User: How does a binder hold a surface that mixes exposed hydrophobic side chains with many acidic ones? My target is the ribosomal processing cysteine protease Prp from Anaerococcus.

Target: MIDVTLLIKKEKRLGFAIKGHANFDQHGYDIVCAAVSILSYTAVNTLDYYEIDFDFFDDENEMKVSLKNSNEKSEIILNNFEIGIKTLLTNYNEYVNLNYREV

Starting minibinder: MSREERRRRQRRRMLRSMERRLRREGRRKAPLLDRLGFDVETVIGSPEAAEAFLRAVERSPLSPDEKADALLFGLSVANLQVLRARVEADQ

The predicted pose of the binder on its target:
């Protein structure tokens, strides 16, 4: 199970965290993990492209992106990420989960 | 430290993180990559290798599920190359 958490403050998106790993067989094809990876890397690269300040944390168990402040661009970028994850939930809800955490 | 210096250091951390994760993912996909004539170090090593990999997937007789998996991996590698280029430009 991949756990995706959106970080929320006063109804604004301030980042996300990704934990866990999808259980697939030995053939090694983890399409859900690959999809979450492309969505998260694209979001991080887009935040960086628009020079939005954020903190990036990564260990073997968790990748986390957090902002101290939101702006119009960061809201769009993080909303796009959220929509992408919700799209995965439509067909892969056994392998990916979306939660919200107040920060 | 300036905002620009913090951003440059963060890009380098992000690059190392993405490289580690994609290398690990690629090792799990080694049977798929091997069938296409690639190893993980080659695919993640340059924009040109990533492009060659994506073309190989497109032309391949892989099943639809295998193509989807390989294409998503290749697109994640493309994101790595974008970040790598920014890190190189910081110098």
């Amino acid at each position: 199970m991949i756990d995706v958490t959106l970080l929320i403050k006063k109804e604004k998106r301030l980042g996300f965290a990704i934990k866990g790993h999808a259980n697939f067989d030995q053939h090694g094809y983890d399409i859900v993990c690959a999809a979450v990876s492309i969505l998260s890397y694209t979001a991080v690269n887009t935040l960086d492209y628009y020079e939005i300040d954020f903190d990036f944390f990564d260990d073997e168990n968790e990748m986390k992106v957090s902002l101290k402040n939101s702006n119009e661009k960061s809201e769009i970028i993080l909303n796009n990420f959220e929509i992408g994850i919700k799209t995965l939930l439509t067909n892969y809800n056994e392998y990916v989960n979306l939660n919200y955490r107040e920060v | 430290m300036s905002r620009e210096e913090r951003r440059r250091r963060q890009r380098r951390r992000m690059l190392r993180s993405m490289e580690r994760r994609l290398r690990r993912e690629g090792r799990r996909k080694a049977p798929l990559l091997d069938r296409l004539g690639f190893d993980v170090e080659t695919v993640i090593g340059s924009p040109e290798a990533a492009e060659a990999f994506l073309r190989a997937v497109e032309r391949s007789p892989l099943s639809p599920d295998e193509k989807a998996d390989a294409l998503l991996f290749g697109l994640s590698v493309a994101n790595l190359q974008v970040l790598r280029a920014r890190v190189e430009a910081d110098q």

Advisor: It has to cover the greasy parts while accommodating the charges. This one starts with helices 1 and 4 against the target. Every structure and binding effect I describe is computed, not measured.

User: Call the best design so far the parent. Would arginine in place of its Lys29 bind better or worse?

Advisor: About the same, by prediction, so the parent stays. In helix 1, lysine only grazes target Asp30, while arginine hydrogen-bonds to its backbone, to no evident benefit.

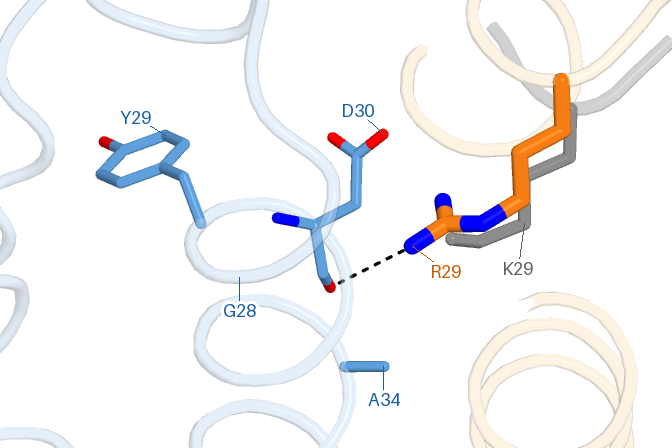
Arginine (orange) in place of Lys29 (gray), with target Tyr29 and Asp30 in blue. These views use one predicted model apiece and draw its polar contacts as dashes; the description keeps to bonds found in a majority of the models.

User: With glycine in place of Leu75, would it lose grip?

Advisor: No, its predicted grip tightens, and this becomes the parent. Helix 4 gives up most of this position's contact with target Ile38, and binder Met18 leaves target Val44. Those losses don't explain the gain.

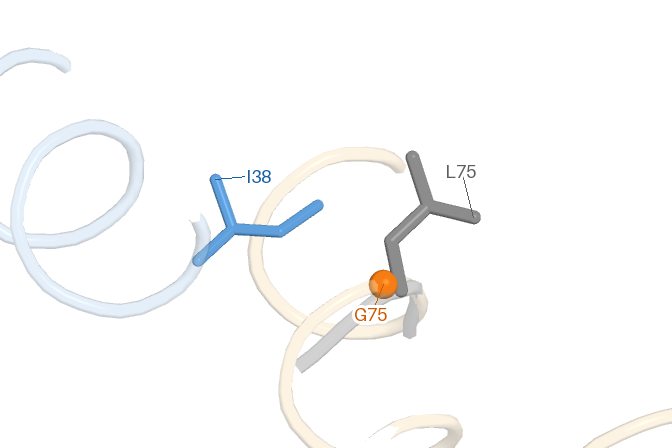
Glycine in place of Leu75, beside target Ile38.

User: Do serine in place of Pro31 and glutamate in place of Asn79 cost anything?

Advisor: No, they gain predicted binding, and both carry forward. Position 31 has no lasting target contact either way. In helix 4, Glu79, like asparagine, rests against target Tyr41 and hydrogen-bonds to target Thr42 and Asn45. Neither edit can take sole credit.

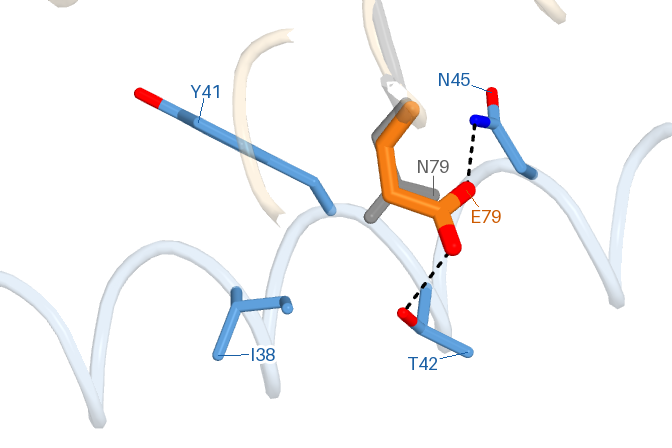
Glutamate in place of Asn79, with target Tyr41, Thr42 and Asn45.

User: Are glutamate in place of Asp65 and leucine in place of Val82 worth keeping?

Advisor: Not especially; computed binding barely changes, so neither stays. On helix 4, Glu65 retains target Ile31 but loses target His27, and Leu82 drops a faint contact with target Asn45.

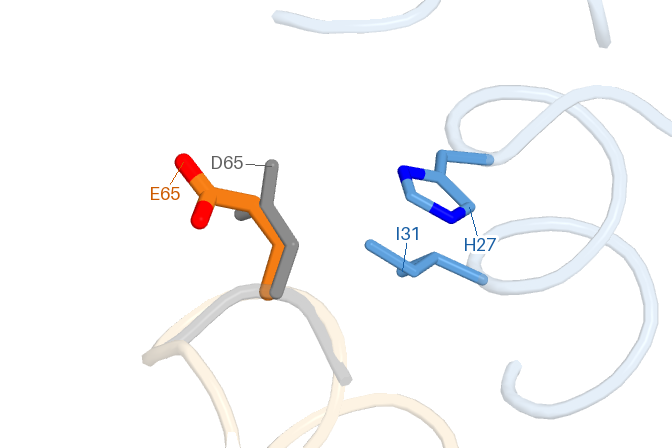
Glutamate in place of Asp65, with target His27 and Ile31.

User: Would valine in place of both Leu22 and Leu72 bind better or worse?

Advisor: Worse than the parent, as modelled. Val22 still meets target Tyr41, while Val72 in helix 4 trades target Ala35 for Ile38. The shorter, branched side chains may fit less well.

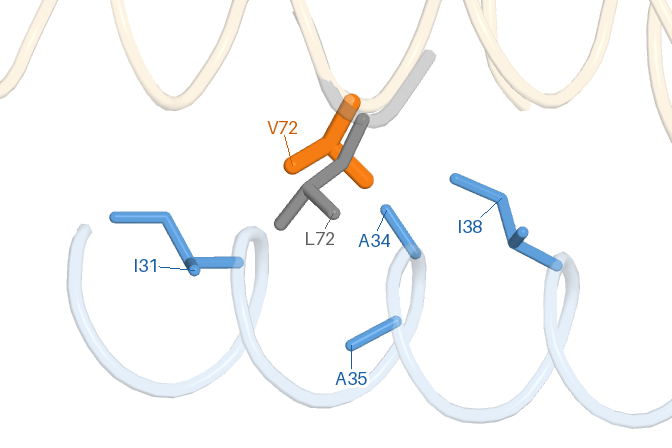
Valine in place of Leu72, with target Ala34, Ala35 and Ile38.

User: Would glutamate in place of Arg11 and tryptophan in place of Arg86 loosen the grip?

Advisor: Yes, greatly, and the prediction finds no reliable bound arrangement. In the parent, these arginines reach from helices 1 and 4 to form salt bridges with target Asp48. Removing both and adding a negative charge plausibly undoes that pairing.

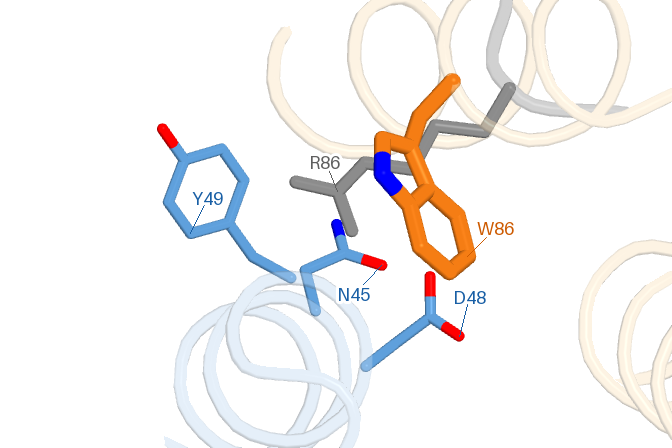
Tryptophan in place of Arg86, overlaid on the parent's pose, with target Asn45, Asp48 and Tyr49.

User: Do tyrosine in place of Arg11 and valine in place of Gly75 cost binding?

Advisor: Yes, the predicted loss is large, and the binder's placement becomes uncertain. Tyrosine cannot form the salt bridge to target Asp48, and valine might crowd target Ile38.

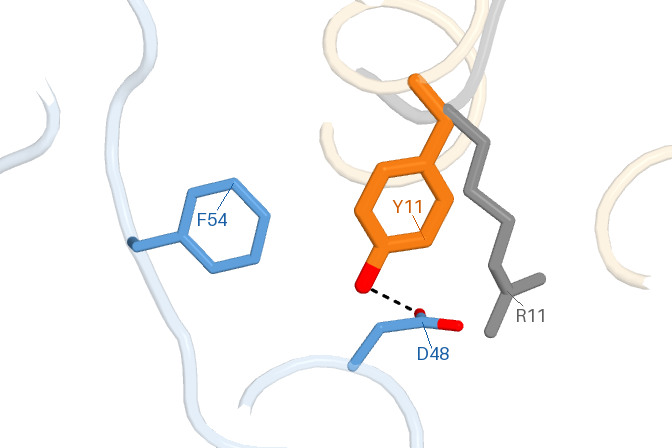
Tyrosine in place of Arg11, with target Asp48 and Phe54.

User: Are glutamine in place of Glu25 and alanine in place of Ser76 worth adopting?

Advisor: Yes, predicted binding improves, making this the parent. Where glutamate only skimmed the target, Gln25 in helix 1 lies against target Cys33 and hydrogen-bonds to target Ser37. Ala76 gives up serine's hydrogen bond to the target's Ile38 backbone and nestles against its Ser37 and Tyr41. Binder Arg28 also gains a salt bridge to target Asp30, and binder Leu72 adds target Ile31 and Ile38.

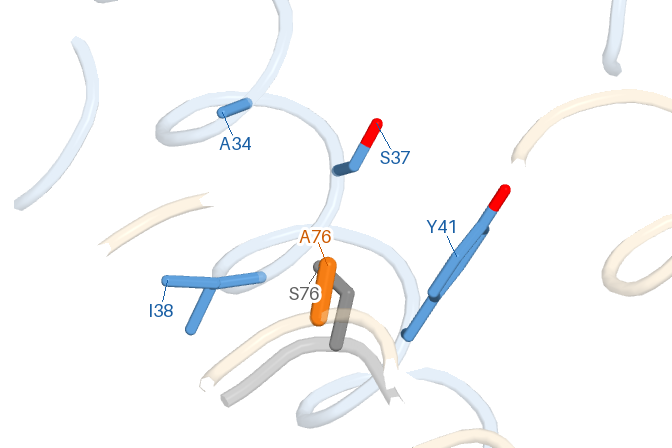
Alanine in place of Ser76, with target Ser37, Ile38 and Tyr41.

User: Would histidine in place of Arg3 and phenylalanine in place of Leu22 be better or worse?

Advisor: Far worse, by prediction. His3 loses arginine's bonds to target Glu51 and Asp53, and Phe22 makes less contact with target Tyr41 than leucine. Binder Arg86 also loses target Asn45 and Tyr49, suggesting a disturbance beyond helix 1.

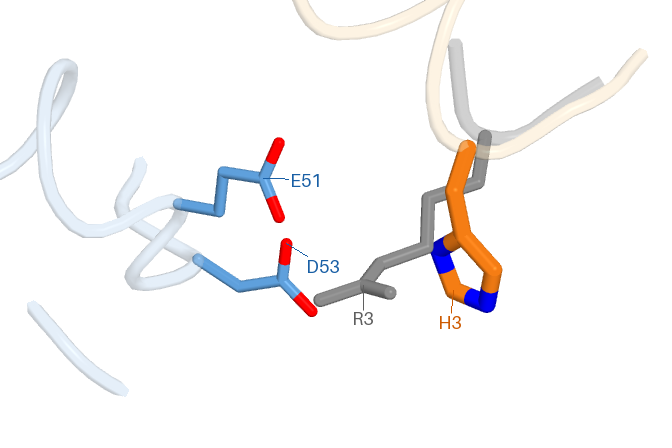
Histidine in place of Arg3, with target Glu51 and Asp53.

User: With histidine in place of Arg20 and glutamate in place of Lys29, does the grip slip?

Advisor: Yes, the modelled grip loosens. His20 replaces salt bridges to target Asp58 and Glu60 with a hydrogen bond to the latter. Glu29 brings negative charge near target Asp30, which probably repels it.

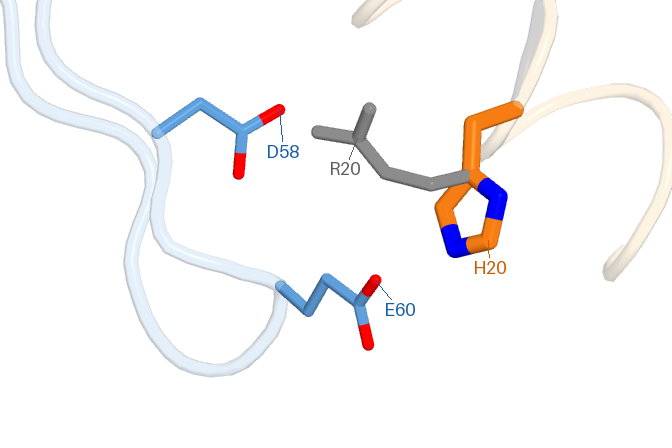
Histidine in place of Arg20, with target Asp58 and Glu60.

User: Is there a cost to methionine in place of Glu79 and serine in place of Arg86?

Advisor: Yes, predicted binding falls. Methionine keeps the packing but loses side-chain hydrogen bonds to target Thr42 and Asn45. Serine loses arginine's hold on target Asn45, Asp48 and Tyr49.

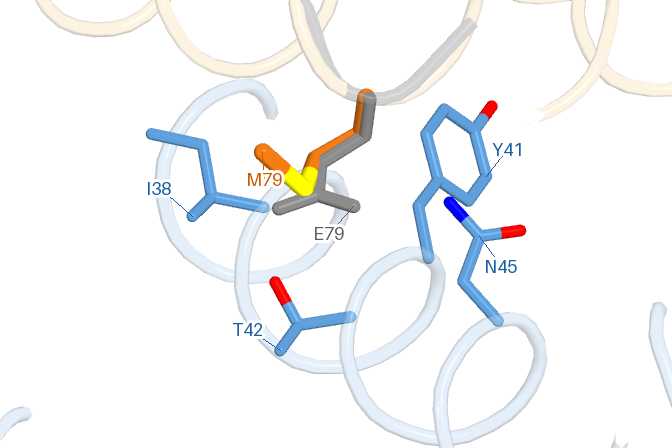
Methionine in place of Glu79, with target Tyr41, Thr42 and Asn45.

User: Is leucine in place of Glu79, alone, worth keeping?

Advisor: No, computed binding declines. Leucine sits against target Ile38 and Tyr41, but its side chain cannot hydrogen-bond to target Thr42 or Asn45. This step suggests that those bonds matter.

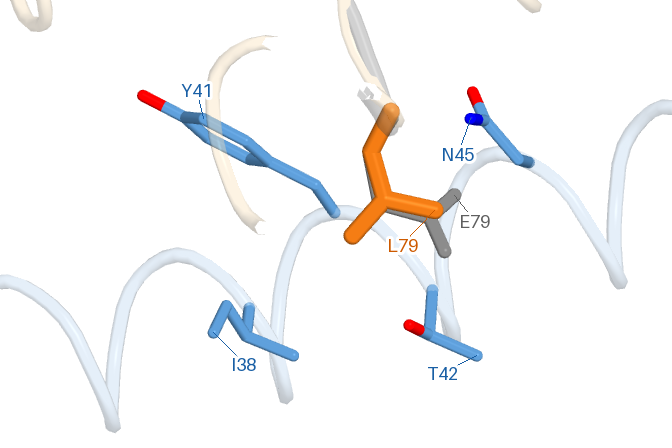
Leucine in place of Glu79, with target Ile38, Tyr41, Thr42 and Asn45.

User: How do methionine in place of Arg11 and glycine in place of Leu83 compare with the parent?

Advisor: They are predicted to bind worse. Methionine touches target Asp48 without pairing charges, although binder Arg7 picks up a salt bridge there. Position 83 stays marginal to the interface, but glycine may destabilize helix 4.

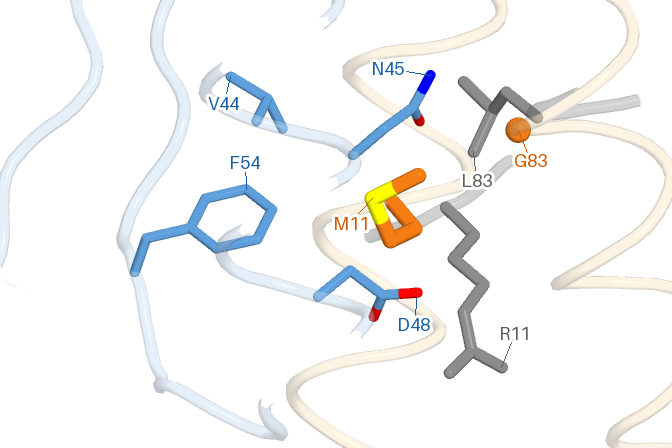
Methionine in place of Arg11 and glycine in place of Leu83, with target Asn45, Asp48 and Phe54.

User: Would lysine in place of Arg3 and histidine in place of Arg20 lose grip?

Advisor: No, the expected grip is about the same, and the parent stays. Their salt bridges to target Asp53, Asp58 and Glu60 disappear, so these seem dispensable. That casts suspicion on binder Phe22 and Glu29 in the earlier steps.

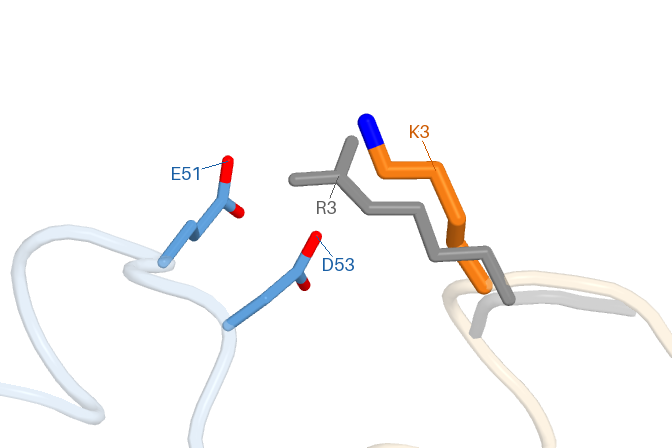
Lysine in place of Arg3, with target Glu51 and Asp53.

User: Does asparagine in place of Gln25 cost anything?

Advisor: Yes, some predicted binding is lost. With one less methylene, the amide scarcely reaches target Cys33 and Ser37, so length appears important.

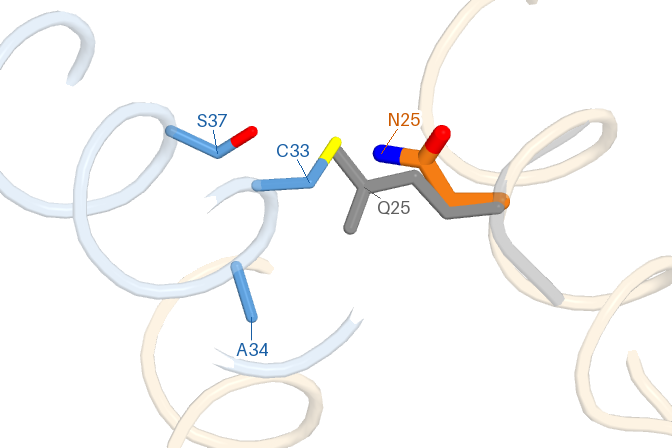
Asparagine in place of Gln25, with target Cys33 and Ser37.

User: Is isoleucine in place of both Lys29 and Phe73 worth adopting?

Advisor: No, modelled binding declines sharply. Neither position has much target contact before or after, yet binder Leu72 loses target Ala34 and Ala35, and binder Asp69 stops packing against target Asp30. Perhaps Phe73 helps position helix 4.

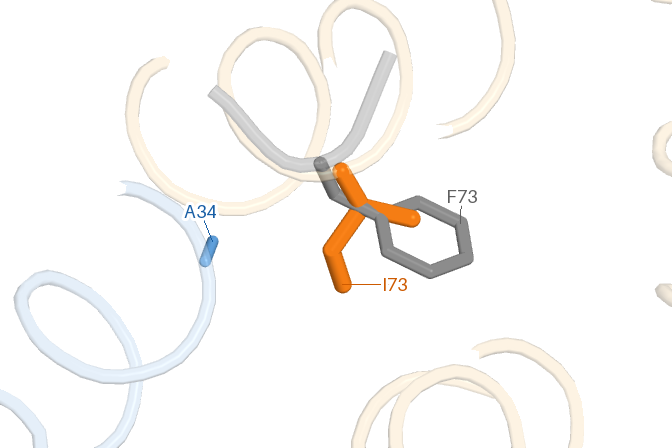
Isoleucine in place of Phe73, near target Ala34.

User: Would asparagine in place of Asp65 bind better or worse?

Advisor: Neither, by prediction, so the parent stays. Both side chains merely brush target Ile31, and the charge seems unimportant here.

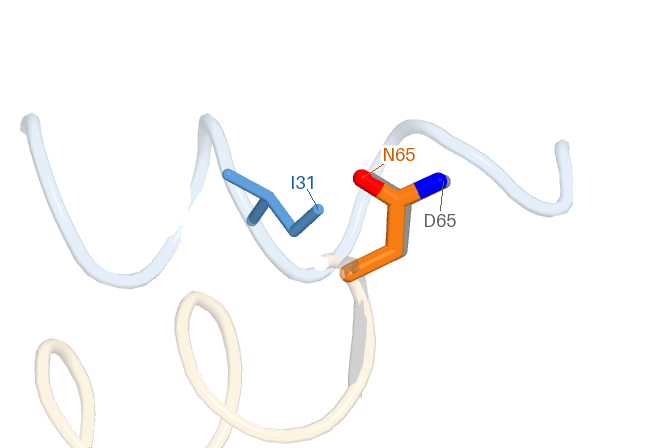
Asparagine in place of Asp65, near target Ile31.

User: Would glutamate in place of Arg11 and valine in place of Arg21 weaken the grip?

Advisor: Yes, the predicted grip is far weaker. Glu11 faces target Asp48 with a like charge, and Val21 loses the salt bridge to target Asp58. Binder Arg86 also lets go of target Asn45 and Tyr49.

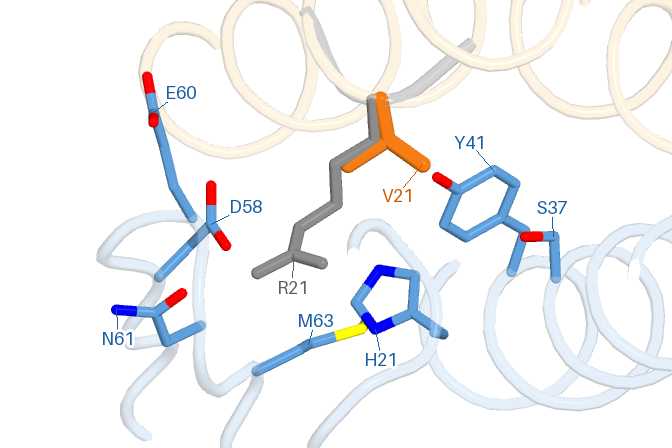
Valine in place of Arg21, with target Ser37, Tyr41 and Asp58.

User: Which design comes out best?

Advisor: The one carrying Gln25, Ser31, Gly75, Ala76 and Glu79, which is predicted to bind far better than the start.

Its sequence: MSREERRRRQRRRMLRSMERRLRRQGRRKASLLDRLGFDVETVIGSPEAAEAFLRAVERSPLSPDEKADALLFGGAVAELQVLRARVEADQ

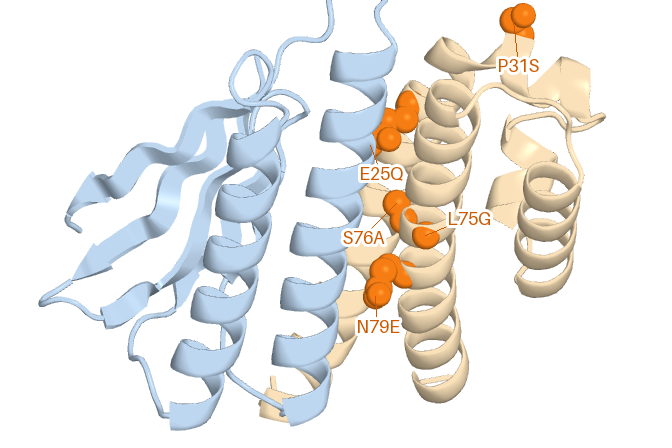
The final complex, with the target pale blue, the binder pale orange and the changed side chains as orange spheres.

User: What does this target want from a binder?

Advisor: The predictions favor a hydrophobic centre bordered by positive charge. Binder Met14 covers target Val44, Phe54 and Phe56, binder Met18 and Leu22 meet target Tyr41, and binder Leu72 lies over target Ala34 and Ala35. Small residues are favored at binder positions 75 and 76, though alanine's contribution is never isolated.

Polar side chains need the right reach: glutamine at 25 for target Ser37, and a hydrogen-bonding residue at 79 for target Thr42 and Asn45. The predictions also favor keeping binder Arg11 and Arg86 around target Asp48. Every step replacing either fares worse, though always with a second edit involved. Binder Arg3 and Arg20 look more tolerant.

They disfavor new acidic residues facing target Asp48 or Asp30, a hydrophobic side chain at binder position 79 and a shorter amide at 25, and they suggest caution in reshaping binder Leu22, Leu72 or Phe73.